# Shaping an antibody against a Rieske ferredoxin

The target is a Rieske family ferredoxin from Pseudomonadota, a kind of iron-sulfur protein that carries electrons. The site spans strands, loops and a short helical stretch, and mixes many acidic side chains with arginines and nonpolar residues.

The target sequence, possibly one domain of the protein: MTDWIDVCEFDAIDDEDVRRFDHADKTYAIYRYEDKVYATDGLCTHEKIHLGDGLVMEHVIECPKHNGRFDIRDGRALGAPVCVNLRTWPARVHEGRVQLQPEES

The starting binder, an antibody Fv: VH: EVQLVESGGGLVQPGGSLRLSCAASGFLFGFFKMHWVRQAPGQGLEWVAYIRPGNGSTSYADSVKGRFTISADTSKNTAYLQMNSLRAEDTAVYYCARKIPHGFVPLPSDAFDYWGQGTLVTVSS VL: DIQMTQSPSSLSASVGDRVTITCRASQSISSYLAWYQQKPGKAPKLLIYSTSSLQSGVPSRFSGSRSGTDFTLTISSLQPEDFATYYCQQKDYSLNTYTFGQGTKVEIK

Predicted starting complex, target first:
């Protein structure tokens, strides 16, 4: 059964920011833009760099290595040097908490 | 090697203005929140402001809102603190500091991992 | 609105003593409190982040813990180089501001 798991308070992620979240031997990146949150795999598909160190501008996450960019809503690679999409995971804000539906182990 | 070097401190009269600079090296400047923290003589630490240079987000302490403006120039890897309407209570050593990014460690952190050596601002008649 | 109160404001101790410094939050906060050491004329140095995680290069005699709204920095066996002022620090997420405790000065006895 895959349920929502608790990540953090909504306000613990600044607007246009990203947070690392580790769960069950997986690492995720949790993004905020305005009143919504999103989640992807934590590691950039081009290099093993954590996207929690990246730069969020609106719905775009820029990896600090080679400046690869992805759309945080669907994981789509937005051009060279990245060409492999990020996997996304359901994320929401519920009663002031950020929640995630992670990969089942 | 991460380095932060402050400059621009000095003696200024009340009501005057001064601009501090924080030259950064050894990291991707636009990706880190850059902070100013001050310390009055013989006193504790007081947070002043931050900027994230890559997206321009900022925040200020209530004590400086409307008088101080933080900015950054990513082409020069430099953050600035423009201080206007200076008061005697603004006399302090001003430190530049870098916040640990959220992906650097498994648990989120709001700590400052690197600090400059500070620049002294004296507001006196 | 979150206030951080450190205690004691100062203490005298001998080399080898166990030293405990407390930082109390005025409200319940996340567990992301930091501790800094500052020597005269020097910039602060990060010791502990996220309540209990040691920064790289910090000796294992330093540790951090939490009980409710009380956060504690412990030095298990005080060394000559540990005489300094210690500050706690956290982020007020609702105001998007940062707050330091008032400091605790550790002096040689």
């Amino acid at each position: 059964m895959t349920d929502w798991i608790d990540v953090c308070e909504f306000d613990a992620i600044d607007d246009e920011d990203v947070r690392r979240f580790d769960h069950a031997d997986k690492t995720y990146a949790i993004y905020r833009y305005e009143d919504k949150v999103y989640a992807t795999d934590g590691l950039c598909t081009h290099e093993k760099i954590h996207l929690g160190d990246g730069l969020v501008m609106e719905h775009v996450i820029e990896c600090p290595k080679h400046n690869g960019r992805f759309d945080i809503r669907d994981g789509r690679a937005l051009g060279a040097p990245v060409c492999v999409n990020l996997r996304t995971w359901p994320a929401r804000v519920h009663e002031g908490r950020v929640q995630l539906q992670p990969e089942e182990s | 090697e991460v380095q932060l070097v402050e400059s621009g401190g000095g003696l200024v009269q009340p009501g005057g203005s001064l601009r501090l600079s924080c030259a950064a090296s050894g990291f991707l400047f636009g990706f880190f929140k850059m902070h100013w923290v001050r310390q009055a003589p013989g006193q504790g630490l007081e947070w002043v402001a931050y900027i994230r240079p890559g997206n321009g987000s900022t925040s200020y302490a209530d004590s400086v809102k409307g008088r101080f403006t933080i900015s950054a120039d990513t082409s020069k890897n430099t953050a600035y603190l423009q201080m206007n309407s200076l008061r005697a209570e603004d006399t302090a050593v001003y430190y530049c500091a870098r916040k640990i990014p959220h992906g650097f460690v498994p648990l989120p952190s709001d700590a400052f991992d690197y600090w400059g050596q500070g620049t002294l601002v004296t507001v006196s008649s | 609105d979150i206030q951080m109160t450190q205690s004691p404001s100062s203490l005298s101790a001998s080399v080898g003593d166990r030293v405990t410094i407390t930082c109390r939050a005025s409200q319940s906060i996340s567990s992301y409190l930091a501790w800094y050491q500052q020597k005269p004329g020097k910039a602060p140095k990060l010791l502990i982040y996220s309540t209990s995680s040691l920064q790289s290069g910090v000796p294992s005699r330093f540790s951090g813990s939490r009980s409710g709204t009380d956060f504690t920095l412990t030095i298990s066996s005080l060394q000559p180089e540990d005489f300094a002022t210690y500050y706690c620090q956290q982020k007020d997420y609702s105001l998007n501001t940062y707050t330091f405790g008032q400091g605790t000065k550790v002096e040689i006895k």

Residues are numbered sequentially along each chain, not by an antibody scheme. All structures and outcomes here are computed predictions, and none comes from an experiment.

## The heavy-chain loops

Is the candidate with heavy-chain phenylalanine 31 to threonine and proline 101 to lysine worse at binding than the starting design, which serves as the baseline?

Yes, it is predicted to be far worse. In the baseline, Phe31 lies against the target's Gly54, Leu55, Glu62, Cys63 and Pro64, while Pro101 rests on target Asp53. The candidate cannot be placed reliably on the target, so its contacts are unknown and neither substitution can be singled out.

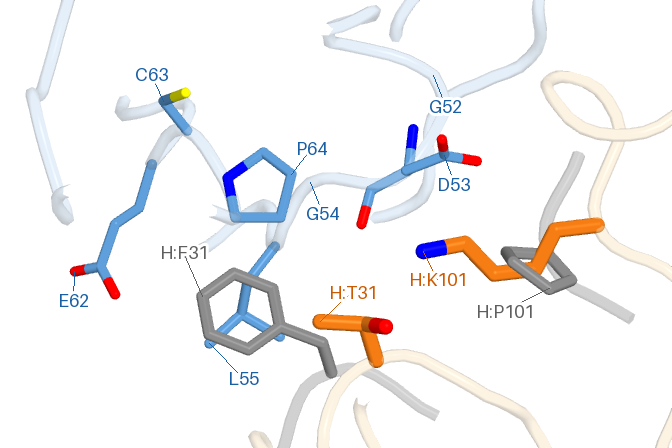
Heavy-chain phenylalanine 31 to threonine and proline 101 to lysine, with old side chains in gray, new ones in orange and target residues, including Asp53, Leu55 and Pro64, in blue. These views use one predicted model apiece and draw its polar contacts as dashes; the text follows the consensus of the predictions, so the two can differ.

What is the verdict on heavy-chain phenylalanine 104 to alanine with leucine 107 to glutamate: tighter, looser or the same?

Much tighter, by prediction, and this candidate becomes the baseline. The backbone of Phe104 hydrogen-bonds to target Asp53, whereas Ala104 only grazes it, and the backbone of heavy-chain His102 takes up a bond to that aspartate. Heavy-chain Pro101 loses its packing on target Asp53, and heavy-chain Gly103 its bond to target Gly52. Position 107 makes no lasting contact with either side chain. The loop seems to rearrange, but the contacts do not explain so large a gain.

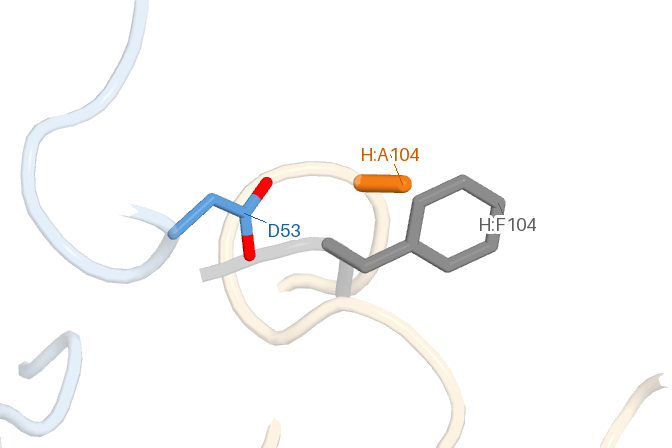
Heavy-chain phenylalanine 104 to alanine, beside target Asp53.

Is binding worse or better with heavy-chain phenylalanine 31 to histidine and glycine 103 to glutamine?

Worse, as modelled. His31 keeps the target's Leu55, Glu62 and Pro64 as neighbours and hydrogen-bonds to Glu62, but no longer covers Gly54 or Cys63. Gln103 keeps the backbone bond to target Asp53 and reaches the backbone of target His50, while the bond to target Arg20 passes to heavy-chain His102. The new polar contacts apparently fail to repay what the pair gives up.

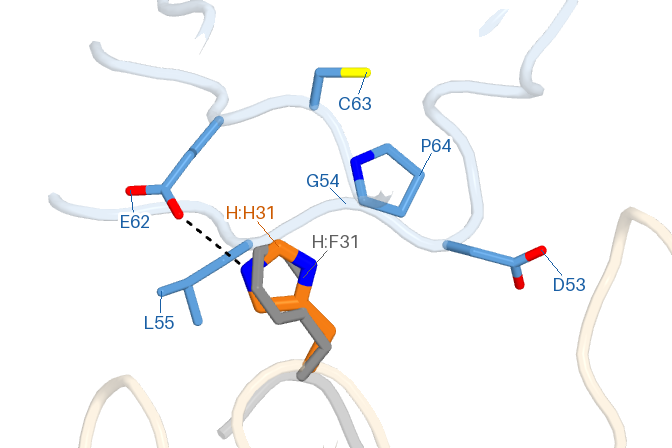
Heavy-chain phenylalanine 31 to histidine, near target Leu55, Glu62 and Pro64.

Is binding lost with heavy-chain leucine 28 to glutamate and asparagine 55 to tyrosine?

Yes, predicted binding declines steeply. In the baseline, Leu28 leans on target Pro64, and Asn55 sits against target Leu55 while hydrogen-bonding to the backbone of target Glu16 and Val56. No trustworthy arrangement emerges for the candidate. A charge at a nonpolar contact could be responsible, as could a bulky ring replacing a compact amide.

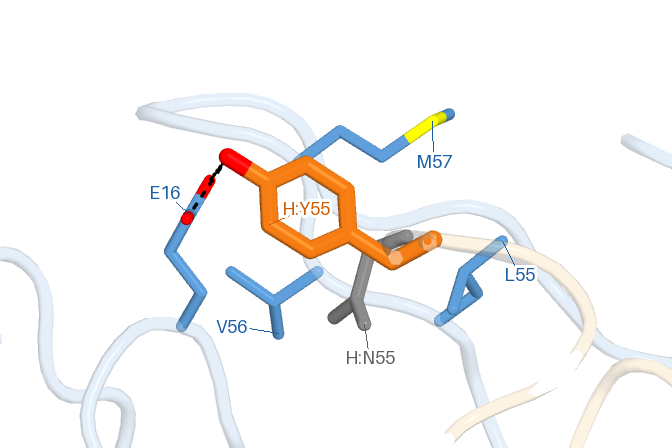
Heavy-chain asparagine 55 to tyrosine, with target Glu16, Leu55, Val56 and Met57.

Is the effect of heavy-chain alanine 104 to valine on affinity enhancing, neutral or detrimental?

Detrimental, the prediction says. Valine, like alanine, only brushes target Asp53, and heavy-chain Arg52 loses its packing against target Leu55. The branched side chain adds no useful contact and may constrain the loop unfavorably.

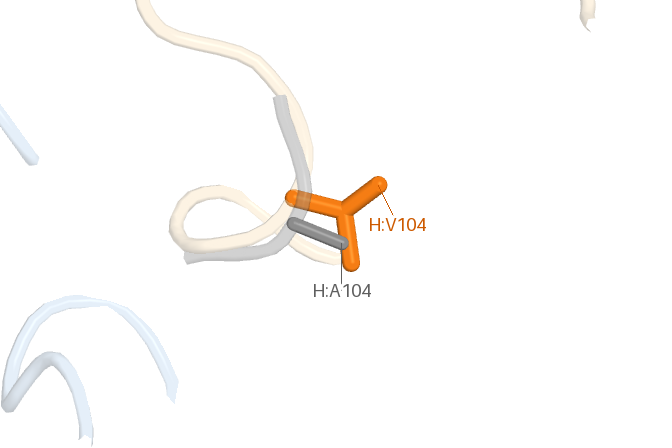
Heavy-chain alanine 104 to valine, with no target residue near enough to be drawn.

Can the candidate with heavy-chain glycine 54 to aspartate out-bind the baseline?

No, it is expected to fall far short. Gly54 skims the target's Leu55 and Met57, whereas Asp54 presses on Leu55. Heavy-chain Arg52 and His102 gain hydrogen bonds to the target backbone, but heavy-chain Phe31 slips off target Glu62 and Cys63, and heavy-chain Tyr50 loses its bond to target Asp14. Fitting a carboxylate beside this nonpolar patch plausibly shifts the neighbouring loops.

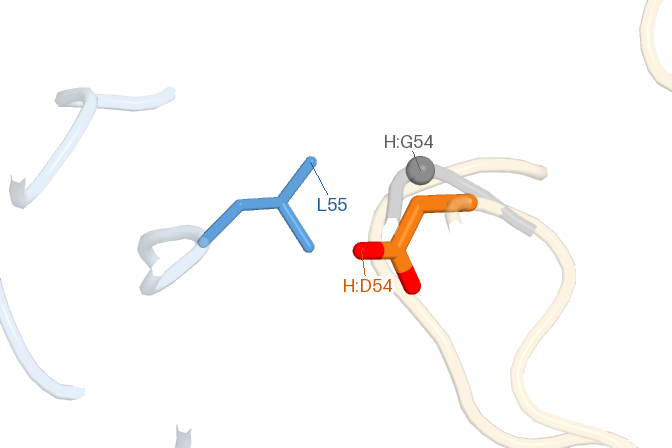
Heavy-chain glycine 54 to aspartate, next to target Leu55.

Is the candidate with heavy-chain asparagine 55 to threonine and glycine 103 to alanine a worse binder than the baseline?

Yes, much worse in the prediction. Thr55 makes neither hydrogen bond to the backbone of target Glu16 and Val56, perhaps because its hydroxyl lacks the amide's reach. Ala103 keeps the backbone bond to target Asp53 but loses the one to Arg20. Heavy-chain Phe32 and His102 gain packing, while heavy-chain Phe31 and Pro108 give some up. Either substitution could account for the decline.

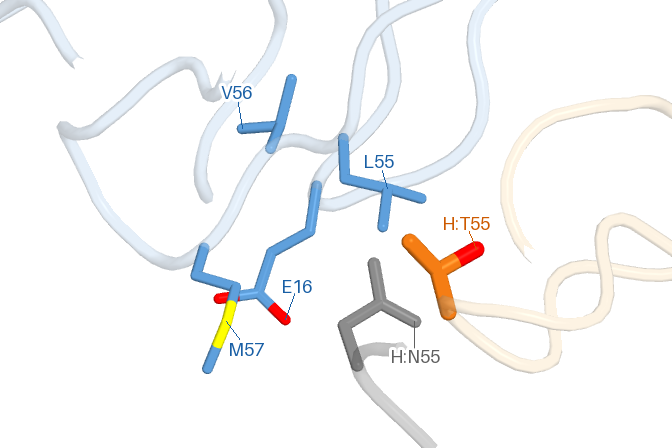
Heavy-chain asparagine 55 to threonine, with target Glu16, Leu55, Val56 and Met57.

Do heavy-chain leucine 28 to isoleucine and lysine 33 to asparagine make binding tighter, looser or the same?

Far looser, as computed. Lys33 forms salt bridges with the target's Asp14 and Asp17, while the shorter, uncharged asparagine holds no steady contact. Ile28 also retains only a faint touch on target Pro64. The lost charge pairing is the likelier cause, though it is not tested alone.

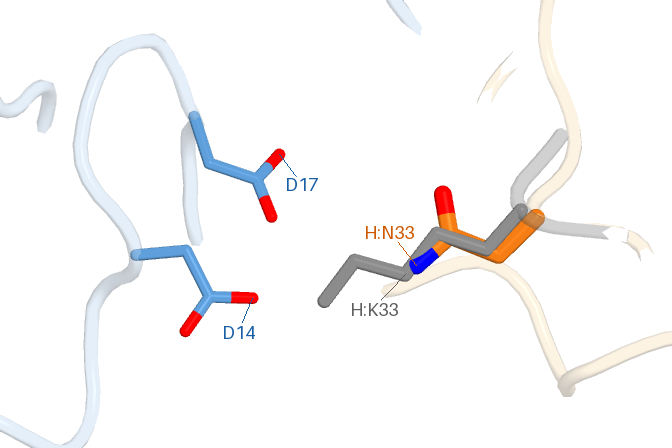
Heavy-chain lysine 33 to asparagine, near target Asp14 and Asp17.

Is binding worse or better with heavy-chain glycine 103 to alanine by itself?

It is predicted to be much worse. The backbone hydrogen bond to target Asp53 survives, but the one to target Arg20 disappears. In this baseline, even a methyl group may keep the loop from meeting both.

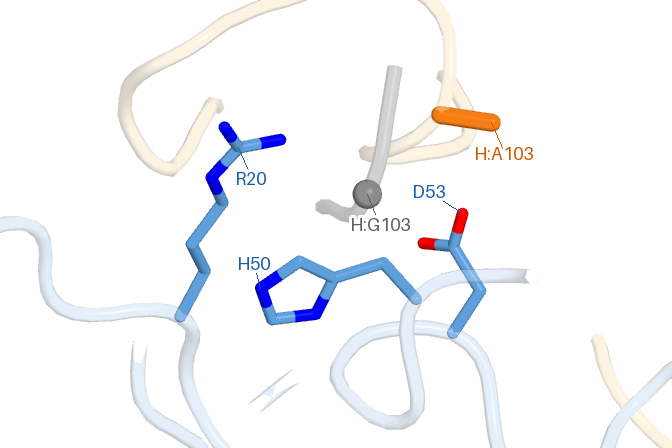
Heavy-chain glycine 103 to alanine, among target Arg20, His50 and Asp53.

Is binding lost with heavy-chain glycine 103 to phenylalanine and proline 108 to valine?

Yes, modelled binding drops sharply. Phe103 keeps the backbone bond to target Arg20 but trades the bond to Asp53 for packing. Val108 retains proline's contact with target Arg19 and adds Cys8. Elsewhere, heavy-chain Phe31, Tyr50 and Asn55 lose contacts with target Glu62, Asp14 and Val56, respectively, suggesting a disturbance that spreads beyond the substituted loop.

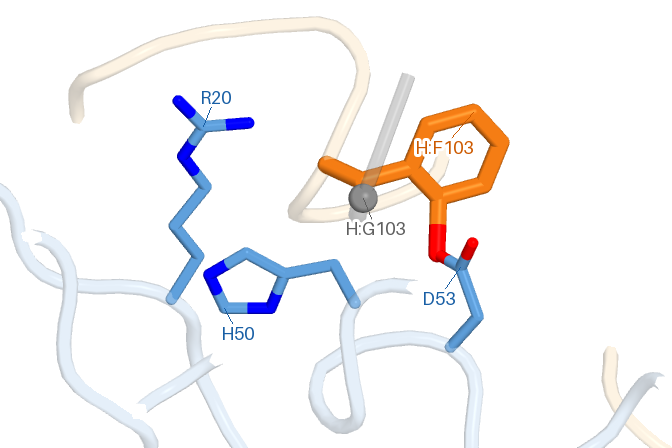
Heavy-chain glycine 103 to phenylalanine, among target Arg20, His50 and Asp53.

Is heavy-chain phenylalanine 31 to isoleucine enhancing, neutral or detrimental for affinity?

Strongly detrimental, by prediction. Of the target patch formed by Gly54, Leu55, Glu62, Cys63 and Pro64, isoleucine holds only Pro64. Being hydrophobic seems insufficient here, since a broad, flat ring spans a surface that a branched chain cannot.

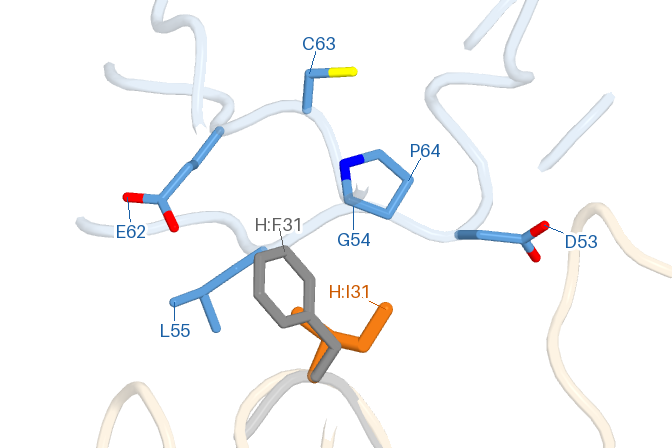
Heavy-chain phenylalanine 31 to isoleucine, near target Gly54, Leu55, Glu62, Cys63 and Pro64.

## The light-chain loops and the third heavy-chain loop

Can the candidate with light-chain asparagine 96 to phenylalanine out-bind the baseline?

No, its predicted binding falls well short. Asn96 scarcely meets target Asp14, whereas Phe96 lies against it. That aspartate pairs with heavy-chain Lys33 and light-chain Lys91, so a nonpolar ring may be an unwelcome neighbour in a charged cluster.

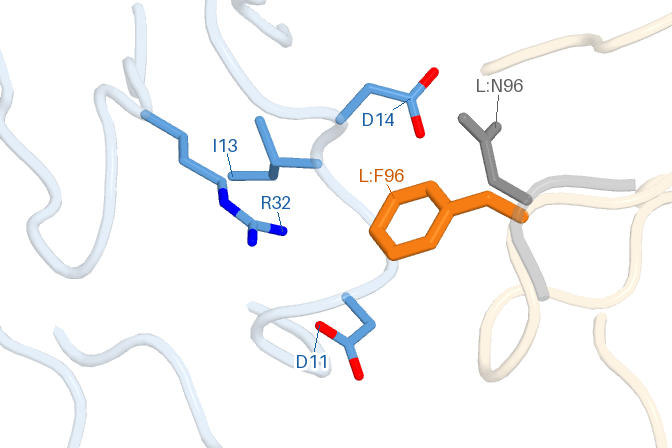
Light-chain asparagine 96 to phenylalanine, with target Asp11, Ile13, Asp14 and Arg32.

Is the candidate with heavy-chain glycine 103 to alanine and light-chain tyrosine 32 to glycine worse at binding than the baseline?

No, it is predicted to be better, and both substitutions join the baseline. Ala103 now keeps the backbone bonds to target Arg20 and Asp53 and nestles against target His50, Gly52 and Asp53. Light-chain Tyr32 only grazes target Arg19, and Gly32 makes no stable contact. Heavy-chain Lys33 loses its salt bridge to target Asp17. Since the same alanine fares badly alone, removing the tyrosine may give the heavy-chain loop room to settle.

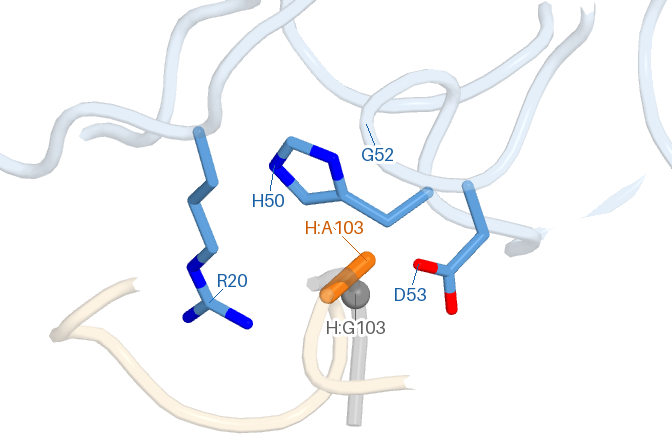
Heavy-chain glycine 103 to alanine, with target Arg20, His50, Gly52 and Asp53.

What is the verdict on returning heavy-chain alanine 103 to glycine: tighter, looser or the same?

About the same, as computed, so the baseline keeps alanine. Glycine gives up the packing but preserves the backbone bonds to target Arg20 and Asp53. This points to light-chain Gly32 as the source of the preceding gain, with alanine merely tolerated in its company.

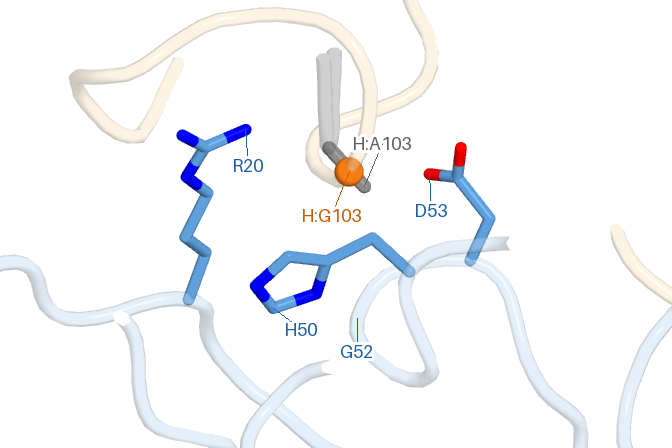
Heavy-chain alanine 103 to glycine, with target Arg20, His50, Gly52 and Asp53.

## The second heavy-chain loop

Is binding worse or better with heavy-chain arginine 52 to glutamine?

Better, according to the prediction, and the substitution is kept. Arg52 forms a salt bridge with target Asp17, while Gln52 just brushes target Leu55. Heavy-chain Lys33, however, regains its own bridge to that aspartate. The two positive side chains may have been competing for one partner.

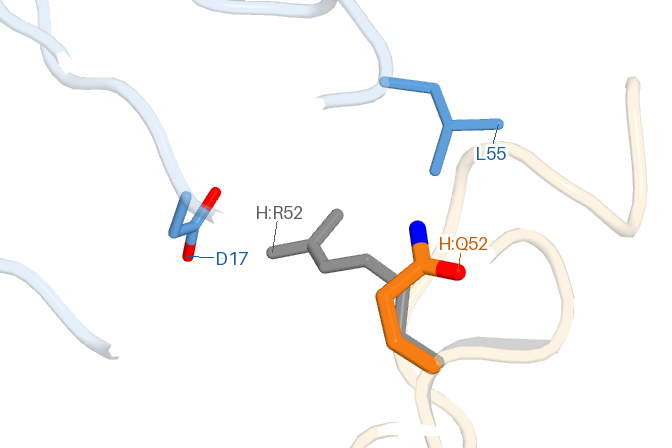
Heavy-chain arginine 52 to glutamine, near target Asp17 and Leu55.

## The whole interface

The best design carries heavy-chain Gln52, Ala103, Ala104 and Glu107 together with light-chain Gly32. It is predicted to bind far better than the starting design, and its interface is modelled with confidence.

Its sequence: VH: EVQLVESGGGLVQPGGSLRLSCAASGFLFGFFKMHWVRQAPGQGLEWVAYIQPGNGSTSYADSVKGRFTISADTSKNTAYLQMNSLRAEDTAVYYCARKIPHAAVPEPSDAFDYWGQGTLVTVSS VL: DIQMTQSPSSLSASVGDRVTITCRASQSISSGLAWYQQKPGKAPKLLIYSTSSLQSGVPSRFSGSRSGTDFTLTISSLQPEDFATYYCQQKDYSLNTYTFGQGTKVEIK

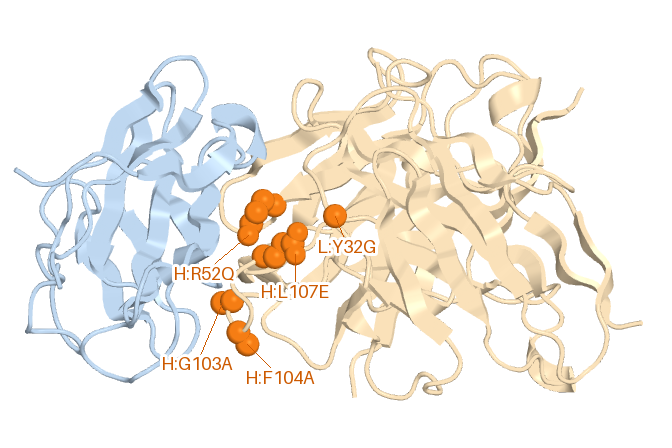
The final complex, with the target in pale blue, the binder in pale orange and side chains that differ from the start as orange spheres.

What does this target want from a binder? The predictions favor a broad aromatic ring, heavy-chain Phe31, over the target's Leu55 and Pro64 patch. They also favor designs that keep positive charge at heavy-chain Lys33 for target Asp14 and Asp17, an amide at heavy-chain Asn55 for the target backbone, and nonpolar heavy-chain Leu28 and Pro108, though these positions are only changed in pairs. Heavy-chain Tyr50 and light-chain Ser30, Lys91 and Tyr93 complete the interface but are never varied.

Around those contacts, the predictions prefer a neutral glutamine at heavy-chain 52, glycine at light-chain 32, and a small alanine at heavy-chain 104, introduced alongside Glu107. Heavy-chain 103 does best with its backbone bonded to both target Arg20 and Asp53, as glycine or, once light-chain Tyr32 is gone, as alanine. They disfavor branched side chains at heavy-chain 31 and 104, aspartate at heavy-chain 54, and a bulky nonpolar ring at light-chain 96.